# Reading a Helical Surface: A Nanobody Against a PTS IIA Subunit

One aspartate gives this site its character: a negative charge on a helical surface that is otherwise largely greasy. The target is the lactose/cellobiose transporter subunit IIA of the PTS system from Lacticaseibacillus, possibly a single domain of it. The binder is a nanobody, numbered sequentially along its chain.

Target sequence: MSEDEINKVSMQIILHAGDARNQISDALEKIGDQKFEAATNLLTAAQENIKKAHEAQTNTIQAAAQGTEIPYSVLFSHAQDTLMTIMSEMNIAKQLIRLFKRVDFKEE

Starting binder: EVQLVESGGGLVQAGGSLRLSCAASGSLSGVNLVGWYRQAPGKQRVVVASIDSSGSITYSNSVKGRFTISRDNAKNTVYLQMNSLKPEDTAVYYCWLNSRSSFNYWGQGTQVTVSS

Predicted complex (target, then binder):
């Protein structure tokens, strides 16, 4: 696998992870506004992007496990780290929906 | 938050050239990626060219040798020089930036139409 090829995979991961992070950030704003259906829809869309990013990462890992030489790439390392942090944010956002649905907000 | 504004699109005959510009409202230094995607009618948005934080440039195979991406950090501007244009290059071209915090920012797109 060439440096160009690993960098192209890294761009796919970063693109989908970035879209997911945008959607999670928007969902958190909706949770704060008590718009829980909108937040859930955004998290569903974010999950689809996370799946696409994860698939690109997994295909690279499987190629390495089958003996394909994978060059070291700082961009690929960043892409993987970014994806893992966004998966954690997704899990937290889902729990915040559950928590905030139980809270009775008093408006003034 | 970063705003991206594309310019330079238009109608051109096959074999011609266009230069796209993308002005960013913030610094381009330190971003993870900046570059260009395009979307042909009825198709998914696909990468054309990008520059990463180390300055490494990546091109799609379909444009390699014909297109040149560059940036001017002093002007916070990214360029795409498109030479030897073909009808299959017809698409909306989007400027894309992935911030250091991993948020995606997109321009509104500029139409490039290549007539045969």
């Amino acid at each position: 696998m060439s440096e160009d090829e690993i960098n192209k995979v890294s761009m796919q991961i970063i693109l989908h992870a970035g879209d997911a992070r945008n959607q999670i950030s928007d969902a958190l704003e909706k949770i704060g506004d008590q718009k829980f259906e909108a937040a859930t829809n955004l998290l569903t869309a974010a999950q689809e992007n996370i799946k696409k990013a994860h698939e690109a990462q997994t295909n690279t890992i499987q190629a390495a496990a089958q003996g394909t030489e994978i060059p070291y790439s700082v961009l690929f390392s960043h892409a993987q780290d970014t994806l893992m942090t966004i998966m954690s944010e997704m899990n937290i956002a889902k729990q915040l929906i559950r928590l905030f649905k139980r809270v009775d907000f008093k408006e003034e | 938050e970063v705003q991206l504004v594309e310019s330079g699109g238009g109608l051109v005959q096959a074999g011609g050239s266009l230069r796209l510009s993308c002005a960013a409202s913030g610094s381009l230094s330190g971003v993870n990626l900046v570059g260009w995607y395009r979307q042909a009618p009825g198709k998914q948005r696909v990468v054309v060219a990008s520059i990463d934080s180390s300055g490494s440039i990546t091109y799609s195979n379909s444009v390699k040798g014909r297109f040149t991406i560059s940036r001017d950090n002093a002007k916070n501007t990214v360029y795409l020089q498109m030479n030897s244009l073909k009808p299959e290059d017809t698409a909306v071209y989007y400027c894309w930036l992935n911030s250091r915090s991993s948020f995606n920012y997109w321009g509104q797109g500029t139409q490039v139409t290549v007539s045969s």

The aspartate is Asp19. Near it lie target residues Met11, Ile14 and Leu15, which are hydrophobic, and Arg21, which is positively charged. In the starting pose, binder residue Asn104, in CDR3, hydrogen-bonds through its side chain to Asp19 and to the backbone of Leu15, while its own backbone bonds to Asn22. Leu33 in CDR1 and Trp96 in CDR3 cover the greasy patch.

Every pose and ranking here is calculated by a model that scores predicted interfaces; none is a laboratory measurement. Each variant is compared with the baseline, the best design so far. Try to guess each result before reading on.

## 1. Leu33Trp, Ser101Gln and Asn104Leu

What happens when three swaps arrive together? Leu33 lies against target Met11 and Ile14. Ser101, in CDR3, bonds to Arg21 through its backbone. Asn104 holds Leu15, Asp19 and Asn22 and rests on Gly18.

Prediction: the variant ranks far lower, and the baseline stays. The model finds no trustworthy pose, so the new contacts are unknown. A likely contributor is Leu104, whose hydrocarbon side chain cannot form hydrogen bonds, though the trio hides each swap's share.

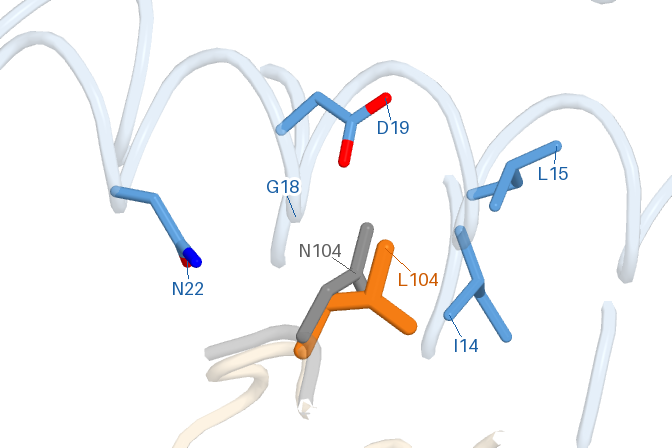
Asn104Leu laid onto the earlier pose, with the old side chain gray, the new one orange and target residues Ile14, Leu15, Gly18, Asp19 and Asn22 blue. Each close-up shows one of several predicted models, with close polar atoms joined by dashes; only those that persist from model to model count as bonds in the text.

## 2. Ser101Gln and Asn104Glu

Can a charged side chain replace the asparagine? Ser101 offers its backbone bond to Arg21; Asn104 has the same hydrogen bonds as before.

Prediction: affinity falls sharply, and the baseline is kept. Again no reliable placement emerges. Glu104 would bring a negative charge close to the target's negative Asp19, so repulsion is a reasonable inference, with Gln101 as a possible accomplice.

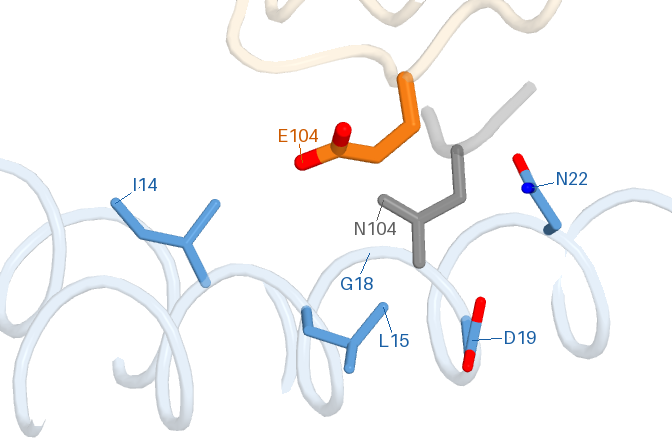
Asn104Glu beside target residues Ile14, Leu15, Gly18, Asp19 and Asn22.

## 3. Leu33Glu and Ser101Tyr

Does CDR1 tolerate an acid? Leu33 sits against Met11 and Ile14, and Ser101 reaches Arg21 through its backbone.

Prediction: this pair is strongly deleterious, so the baseline is unchanged. The model cannot settle on a binding pose. Glu33 probably suffers from placing charge against a hydrophobic patch, but the bulky Tyr101 may also contribute.

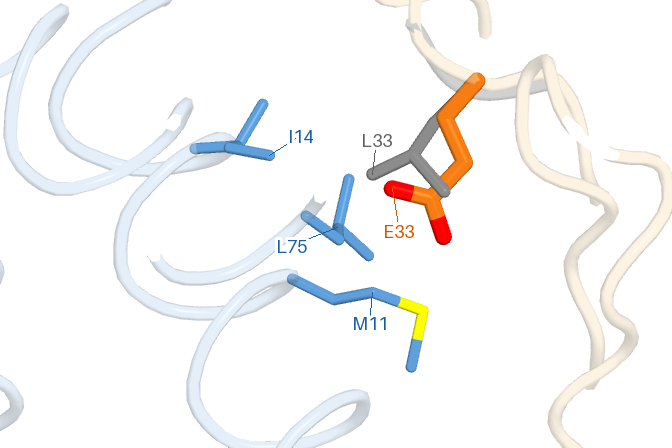
Leu33Glu laid onto the earlier pose, near target residues Met11, Ile14 and Leu75.

## 4. Leu28Ile and Ser102Gly

What follows from a subtle CDR1 swap and the loss of a CDR3 side chain? Leu28 has no lasting contact with the target. Ser102 rests on Arg21.

Prediction: the variant ranks higher, and both swaps enter the baseline. Ile28 still has no lasting contact, and Gly102 only grazes Gly18 and Arg21. Elsewhere, the unchanged framework residue Arg45 gains a salt bridge with Asp19. That pairing of opposite charges may help, but which swap deserves credit is unresolved.

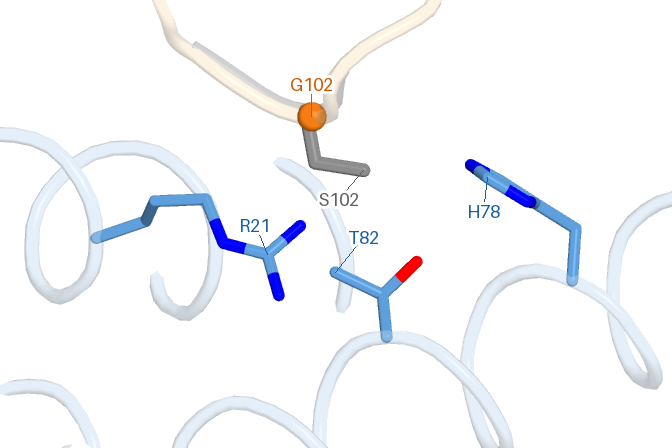
Ser102Gly beside target residues Arg21, His78 and Thr82.

## 5. Ser50Gly and Thr58Ile

Now CDR2 changes twice. Ser50 lightly touches Met11, while Thr58 lies against it. Does a greasier residue 58 suit the site?

Prediction: the effect is positive, and both swaps are carried forward. Gly50 still brushes Met11. Ile58 covers Asn7, Met11 and Leu75; Leu33 rests on Met11, and the backbones of Arg45 and Val47 bond to Gln12. Ile58's larger hydrophobic surface plausibly helps, though Gly50 came with it.

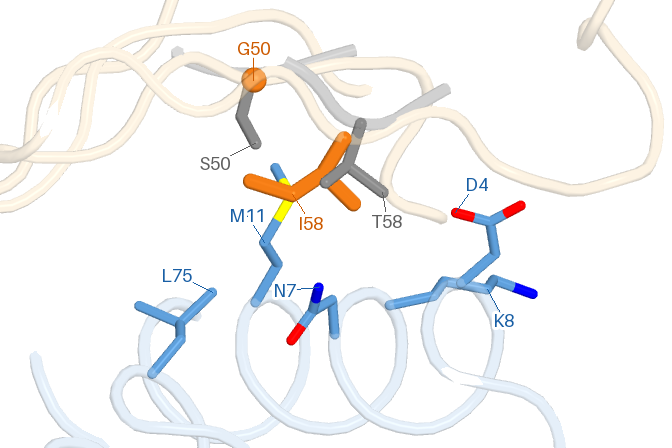
Thr58Ile and Ser50Gly near target residues Asp4, Asn7, Lys8, Met11 and Leu75.

## 6. Leu33Phe, Ser101Arg and Gly102Ser

What if CDR1 gains an aromatic ring while CDR3 changes at two neighbors? Leu33 lies on Met11, Ser101 bonds to Arg21 through its backbone, and Gly102 skims Gly18 and Arg21.

Prediction: affinity drops heavily, and the baseline holds. Phe33 still meets only Met11, Arg101 keeps the backbone bond, and Ser102 rests on Arg21. Trp96 loses its contact with Met11. That loss of greasy contact may matter, but it seems a thin explanation for so large a fall.

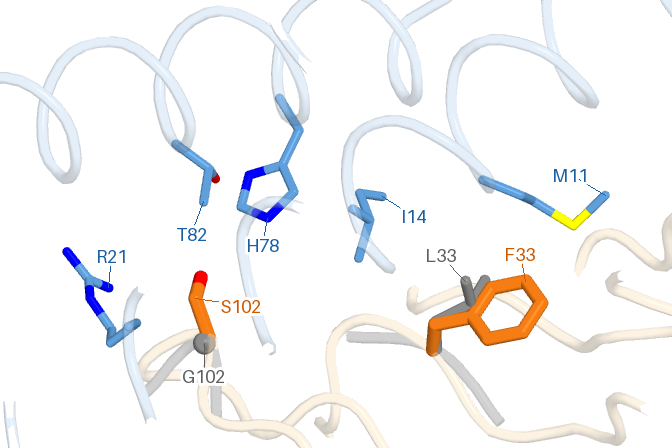
Leu33Phe and Gly102Ser with target residues Met11, Ile14, Arg21, His78 and Thr82.

## 7. Ser101Lys, Gly102Leu and Phe103Tyr

Can three consecutive CDR3 residues change at once? Ser101 supplies a backbone bond to Arg21, Gly102 hardly makes contact, and Phe103 covers Arg21, Asn22 and Ser25.

Prediction: the variant ranks plainly lower, so nothing is adopted. Lys101 preserves the backbone bond, Leu102 reaches Thr82, and Tyr103 covers the same three residues as Phe103. The contacts do not explain the decline.

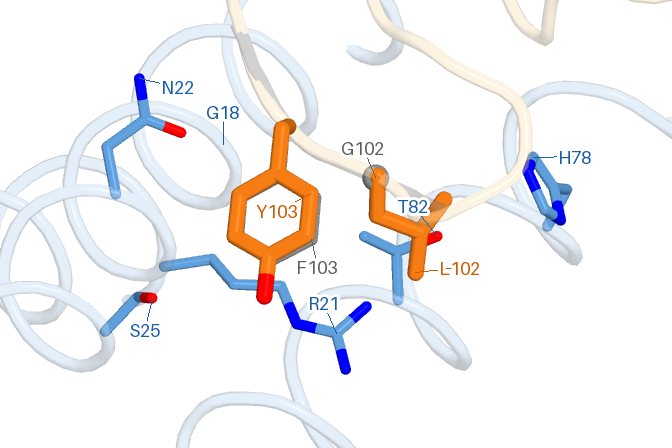
Phe103Tyr and Gly102Leu near target residues Gly18, Arg21, Asn22, Ser25, His78 and Thr82.

## 8. Ile58Leu and Gly102Ser

Are isoleucine and leucine interchangeable in CDR2? Ile58 touches Asn7, Met11 and Leu75. Gly102 only skims Gly18 and Arg21.

Prediction: the pair is deleterious, by a plain margin, and the baseline remains. Leu58 loses Leu75, while Ser102 gains a firmer contact with Arg21. The backbone bonds from Arg45 and Val47 to Gln12 also vanish, as does Arg45's contact with Leu15. Leucine is equally greasy but differently shaped, which may cost some fit; Ser102 blurs the verdict.

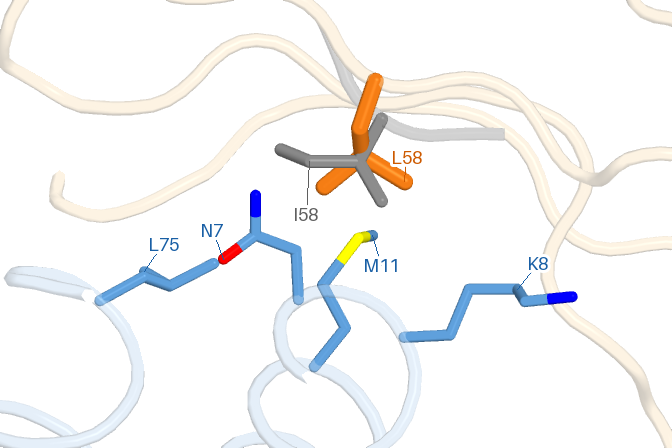
Ile58Leu beside target residues Asn7, Lys8, Met11 and Leu75.

## 9. Leu33Ile, Gly50Tyr and Ser101Trp

How much bulk can the loops absorb? Leu33 rests on Met11, Gly50 lightly touches the same residue, and Ser101 bonds to Arg21 through its backbone.

Prediction: a severe loss of affinity; the baseline stands. No dependable pose is found. Two large aromatic side chains, Tyr50 and Trp101, may crowd the interface, but the test cannot separate them from Ile33.

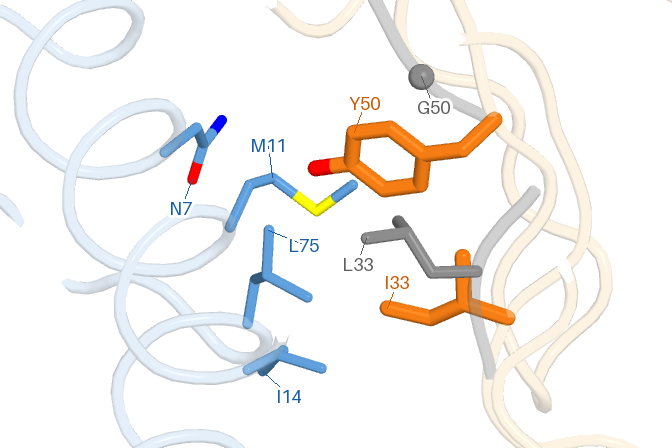
Leu33Ile and Gly50Tyr near target residues Asn7, Met11, Ile14 and Leu75.

## 10. Leu33Phe, Gly50Ser and Ser101Arg

What does phenylalanine do at 33 when serine occupies 50? Leu33 lies on Met11, Gly50 just touches it, and Ser101 uses its backbone to hold Arg21.

Prediction: the variant ranks higher, and all three swaps join the baseline. Phe33 now covers Ile14, Leu75 and His78. Ser50 still grazes Met11, and Arg101 keeps the backbone bond. Tyr37's side chain gains a bond to Met11's backbone, and Asn61's backbone bonds to Asp4. Arg45's salt bridge with Asp19 and Val47's bond to Gln12 are lost. Phe33's broader greasy contact is a likely benefit, not an isolated one.

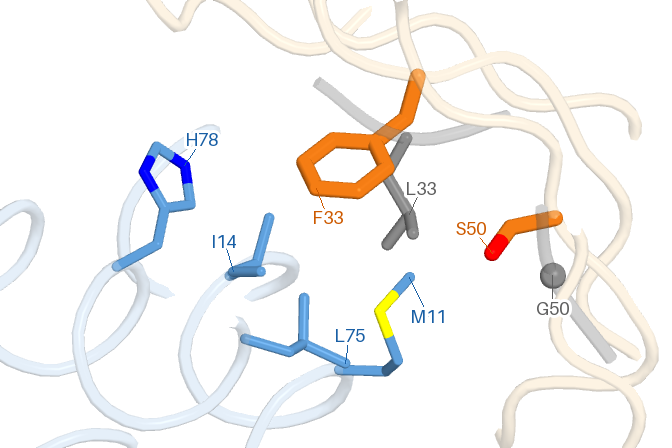
Leu33Phe and Gly50Ser beside target residues Met11, Ile14, Leu75 and His78.

## 11. Ile58Arg, Phe103Leu and Asn104Pro

Which matters here: charge, a lost ring or a lost amide? Ile58 now rests on Asn7. Phe103 covers Arg21, Asn22 and Ser25, and Asn104 bonds to Leu15, Asp19 and Asn22.

Prediction: the combination ranks far lower and is not adopted. The model offers no credible pose. Pro104 lacks the polar side chain that reaches Leu15 and Asp19, a probable cost, but three simultaneous swaps leave the question open.

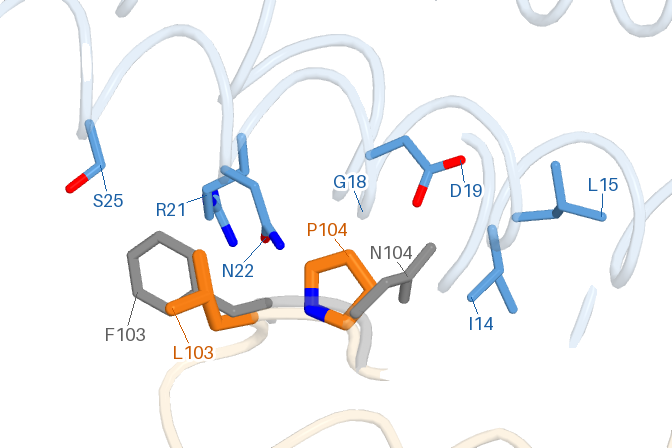
Asn104Pro and Phe103Leu laid onto the earlier pose, near target residues Ile14, Leu15, Gly18, Asp19, Arg21, Asn22 and Ser25.

## 12. Trp96Leu and Asn104His

Can a smaller greasy residue and a different polar ring serve CDR3? Trp96 covers Met11 and Ile14; Asn104 supplies its familiar bonds to Leu15, Asp19 and Asn22.

Prediction: the effect is strongly negative, and the baseline persists. No pose earns confidence. Leu96 has less surface to cover the patch, a plausible weakness, while His104 may share the blame.

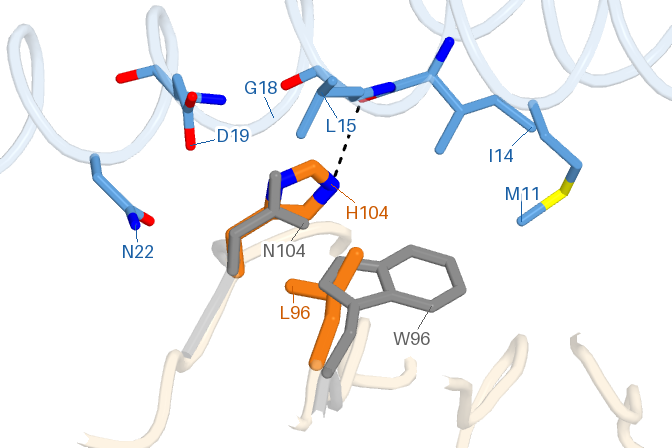
Asn104His and Trp96Leu near target residues Met11, Ile14, Leu15, Gly18, Asp19 and Asn22.

## 13. Ile58Leu, Trp96Tyr and Asn104Ser

What if all three replacements are milder? Ile58 touches Asn7, Trp96 covers Met11 and Ile14, and Asn104 bonds to Leu15, Asp19 and Asn22.

Prediction: affinity falls plainly, so the baseline stays. Leu58 keeps Asn7. Ser104 bonds to the backbones of Leu15, Gly18 and Asp19 and retains the link to Asn22. Tyr96 shifts to Leu15, leaving Met11 and Ile14; Tyr37 gains Met11, Ser60 bonds to Lys8, and Arg45 loses Leu15. Tyr96's weaker greasy coverage may contribute.

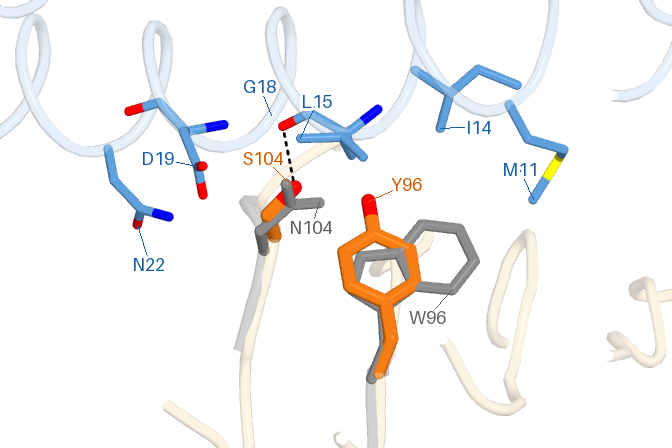
Asn104Ser and Trp96Tyr near target residues Met11, Ile14, Leu15, Gly18, Asp19 and Asn22.

## 14. Asn32Asp and Val34Ile

Do these CDR1 positions matter? In the current baseline, neither Asn32 nor Val34 holds a lasting target contact, although Asn32 bonded to His78 in the starting pose.

Prediction: the pair is neutral, and the baseline is retained. Asp32 merely brushes His78, Ile34 remains out of contact, and Tyr37 gains contact with Met11. Little direct contact at either position fits the lack of change.

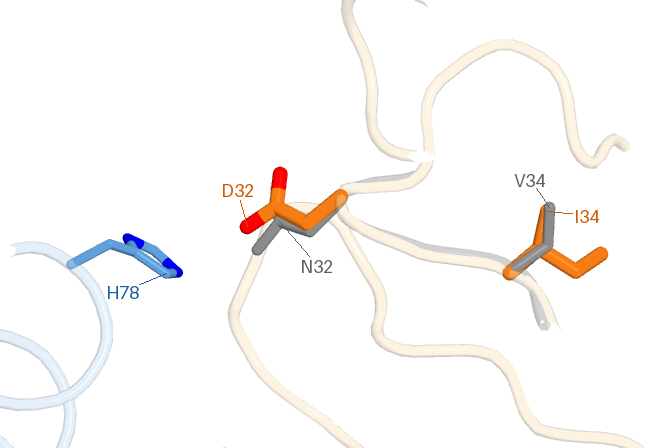
Asn32Asp and Val34Ile near target residue His78.

## 15. Tyr59His and Asn104Gln

Is a longer amide as good as asparagine? Tyr59, in CDR2, grazes Asp4. Asn104 bonds to Leu15, Asp19 and Asn22 and rests on Gly18.

Prediction: the variant ranks far lower, leaving the baseline alone. Surprisingly, Gln104 keeps every listed contact, and His59 still grazes Asp4. Phe103 loses Asn22. Gln104's extra length may strain the fit, but the contacts alone do not account for such a large drop.

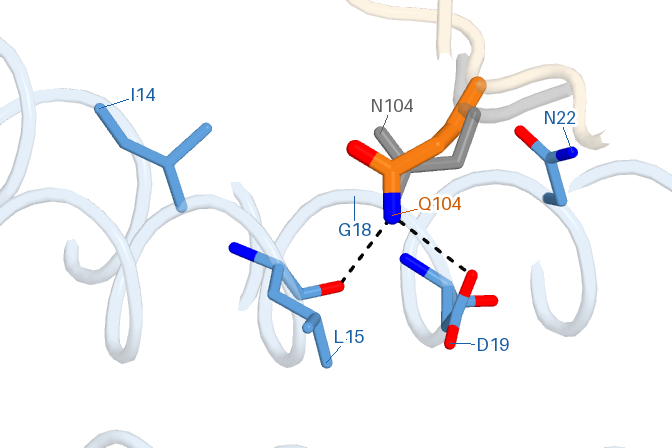
Asn104Gln beside target residues Ile14, Leu15, Gly18, Asp19 and Asn22.

## 16. Phe33Gln and Asn104Asp

What if CDR1 turns polar and CDR3 turns acidic? Phe33 covers Ile14, Leu75 and His78, while Asn104 bonds to Leu15, Asp19 and Asn22.

Prediction: strongly deleterious; the baseline is untouched. The pose is too uncertain to read. Asp104 would set one negative charge near another, Asp19, a likely penalty. Gln33 also gives up a greasy ring, so the damage cannot be apportioned.

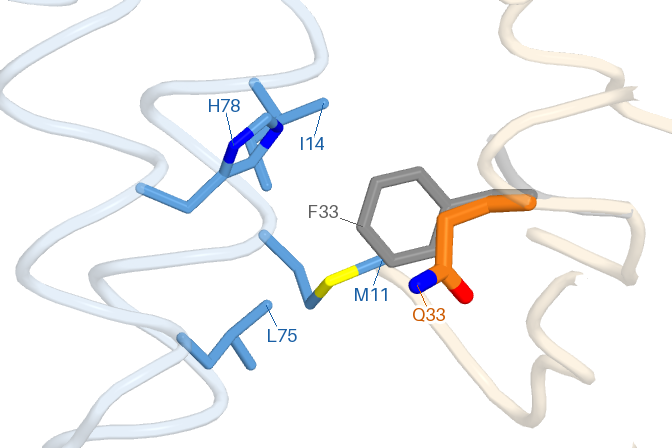
Phe33Gln laid onto the earlier pose, near target residues Met11, Ile14, Leu75 and His78.

## 17. Arg101Glu, Gly102Asp and Asn104Gln

Can acids in CDR3 exploit the target's Arg21? Arg101 bonds to it through the backbone, Gly102 skims it and Gly18, and Asn104 holds Leu15, Asp19 and Asn22.

Prediction: affinity falls steeply, and the baseline survives. Glu101 keeps only the same backbone bond. Asp102 grazes Gly18, Arg21, His78 and Thr82, Gln104 repeats asparagine's contacts, and Phe103 loses Asn22. No new salt bridge appears, and the contacts leave most of the fall unexplained.

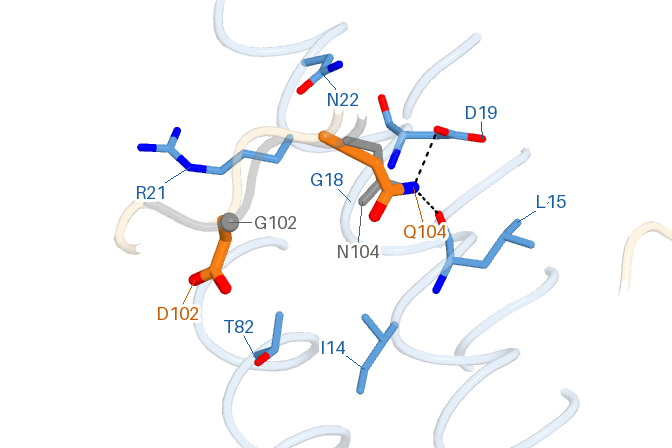
Asn104Gln and Gly102Asp near target residues Ile14, Leu15, Gly18, Asp19, Arg21, Asn22 and Thr82.

## 18. Asn98Arg and Gly102Pro

Does CDR3 accept a long charged residue and a rigid one? Asn98 brushes Ile14 and Gly18; Gly102 barely meets Gly18 and Arg21.

Prediction: the variant ranks far lower and is set aside. No convincing pose results. Proline is much less flexible than glycine, so the loop may no longer adopt its shape, though Arg98 could be equally at fault.

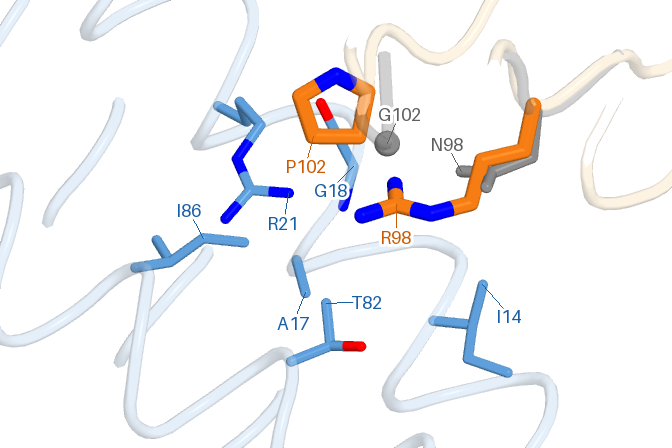
Asn98Arg and Gly102Pro laid onto the earlier pose, near target residues Ile14, Ala17, Gly18, Arg21, Thr82 and Ile86.

## The best design and its lessons

The overall best is the variant from question 10, predicted to rank far above the start, with a confident modelled interface. It carries Ile28, Phe33, Ile58, Arg101 and Gly102; position 50 is serine again, as at the start.

Final binder: EVQLVESGGGLVQAGGSLRLSCAASGSISGVNFVGWYRQAPGKQRVVVASIDSSGSIIYSNSVKGRFTISRDNAKNTVYLQMNSLKPEDTAVYYCWLNSRRGFNYWGQGTQVTVSS

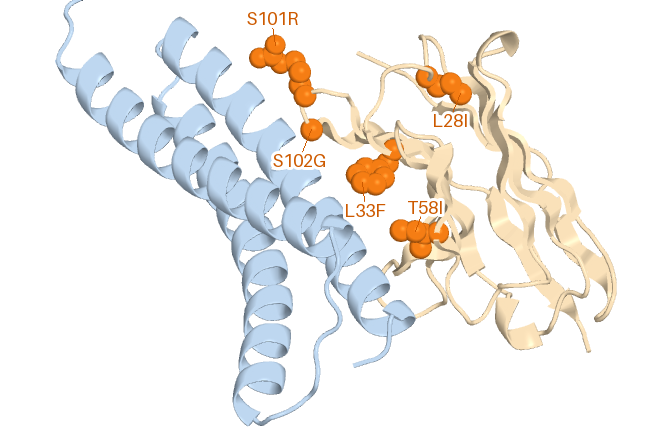
The whole final complex, with the target pale blue, the binder pale orange and the side chains that differ from the start shown as orange spheres.

What does this target want from a binder? The predictions favor asparagine at 104, where it meets Leu15, Gly18, Asp19 and Asn22. Every replacement ranks lower, even those that keep many contacts, though always alongside other swaps. Acids there are a poor bet beside Asp19.

They favor broad, greasy side chains over the hydrophobic patch: Phe33 and Trp96. Phe33 succeeds in one combination and fails in another, so its surroundings matter. Polar or acidic replacements at 33, and smaller ones at 96, appear only in losing combinations. At 58, isoleucine is favored; leucine and arginine appear only in variants that rank lower.

Phe103 is the favored cover for Arg21, Asn22 and Ser25, while Gly102 is favored beside it; bulkier residues at 102 fare worse in company. At 101, the backbone bond to Arg21 survives several side chains, so the contacts do not show why arginine belongs to the best design. The safest course is to preserve Asn104 and the greasy cover, avoid new acids near Asp19, and test swaps singly where credit is still shared.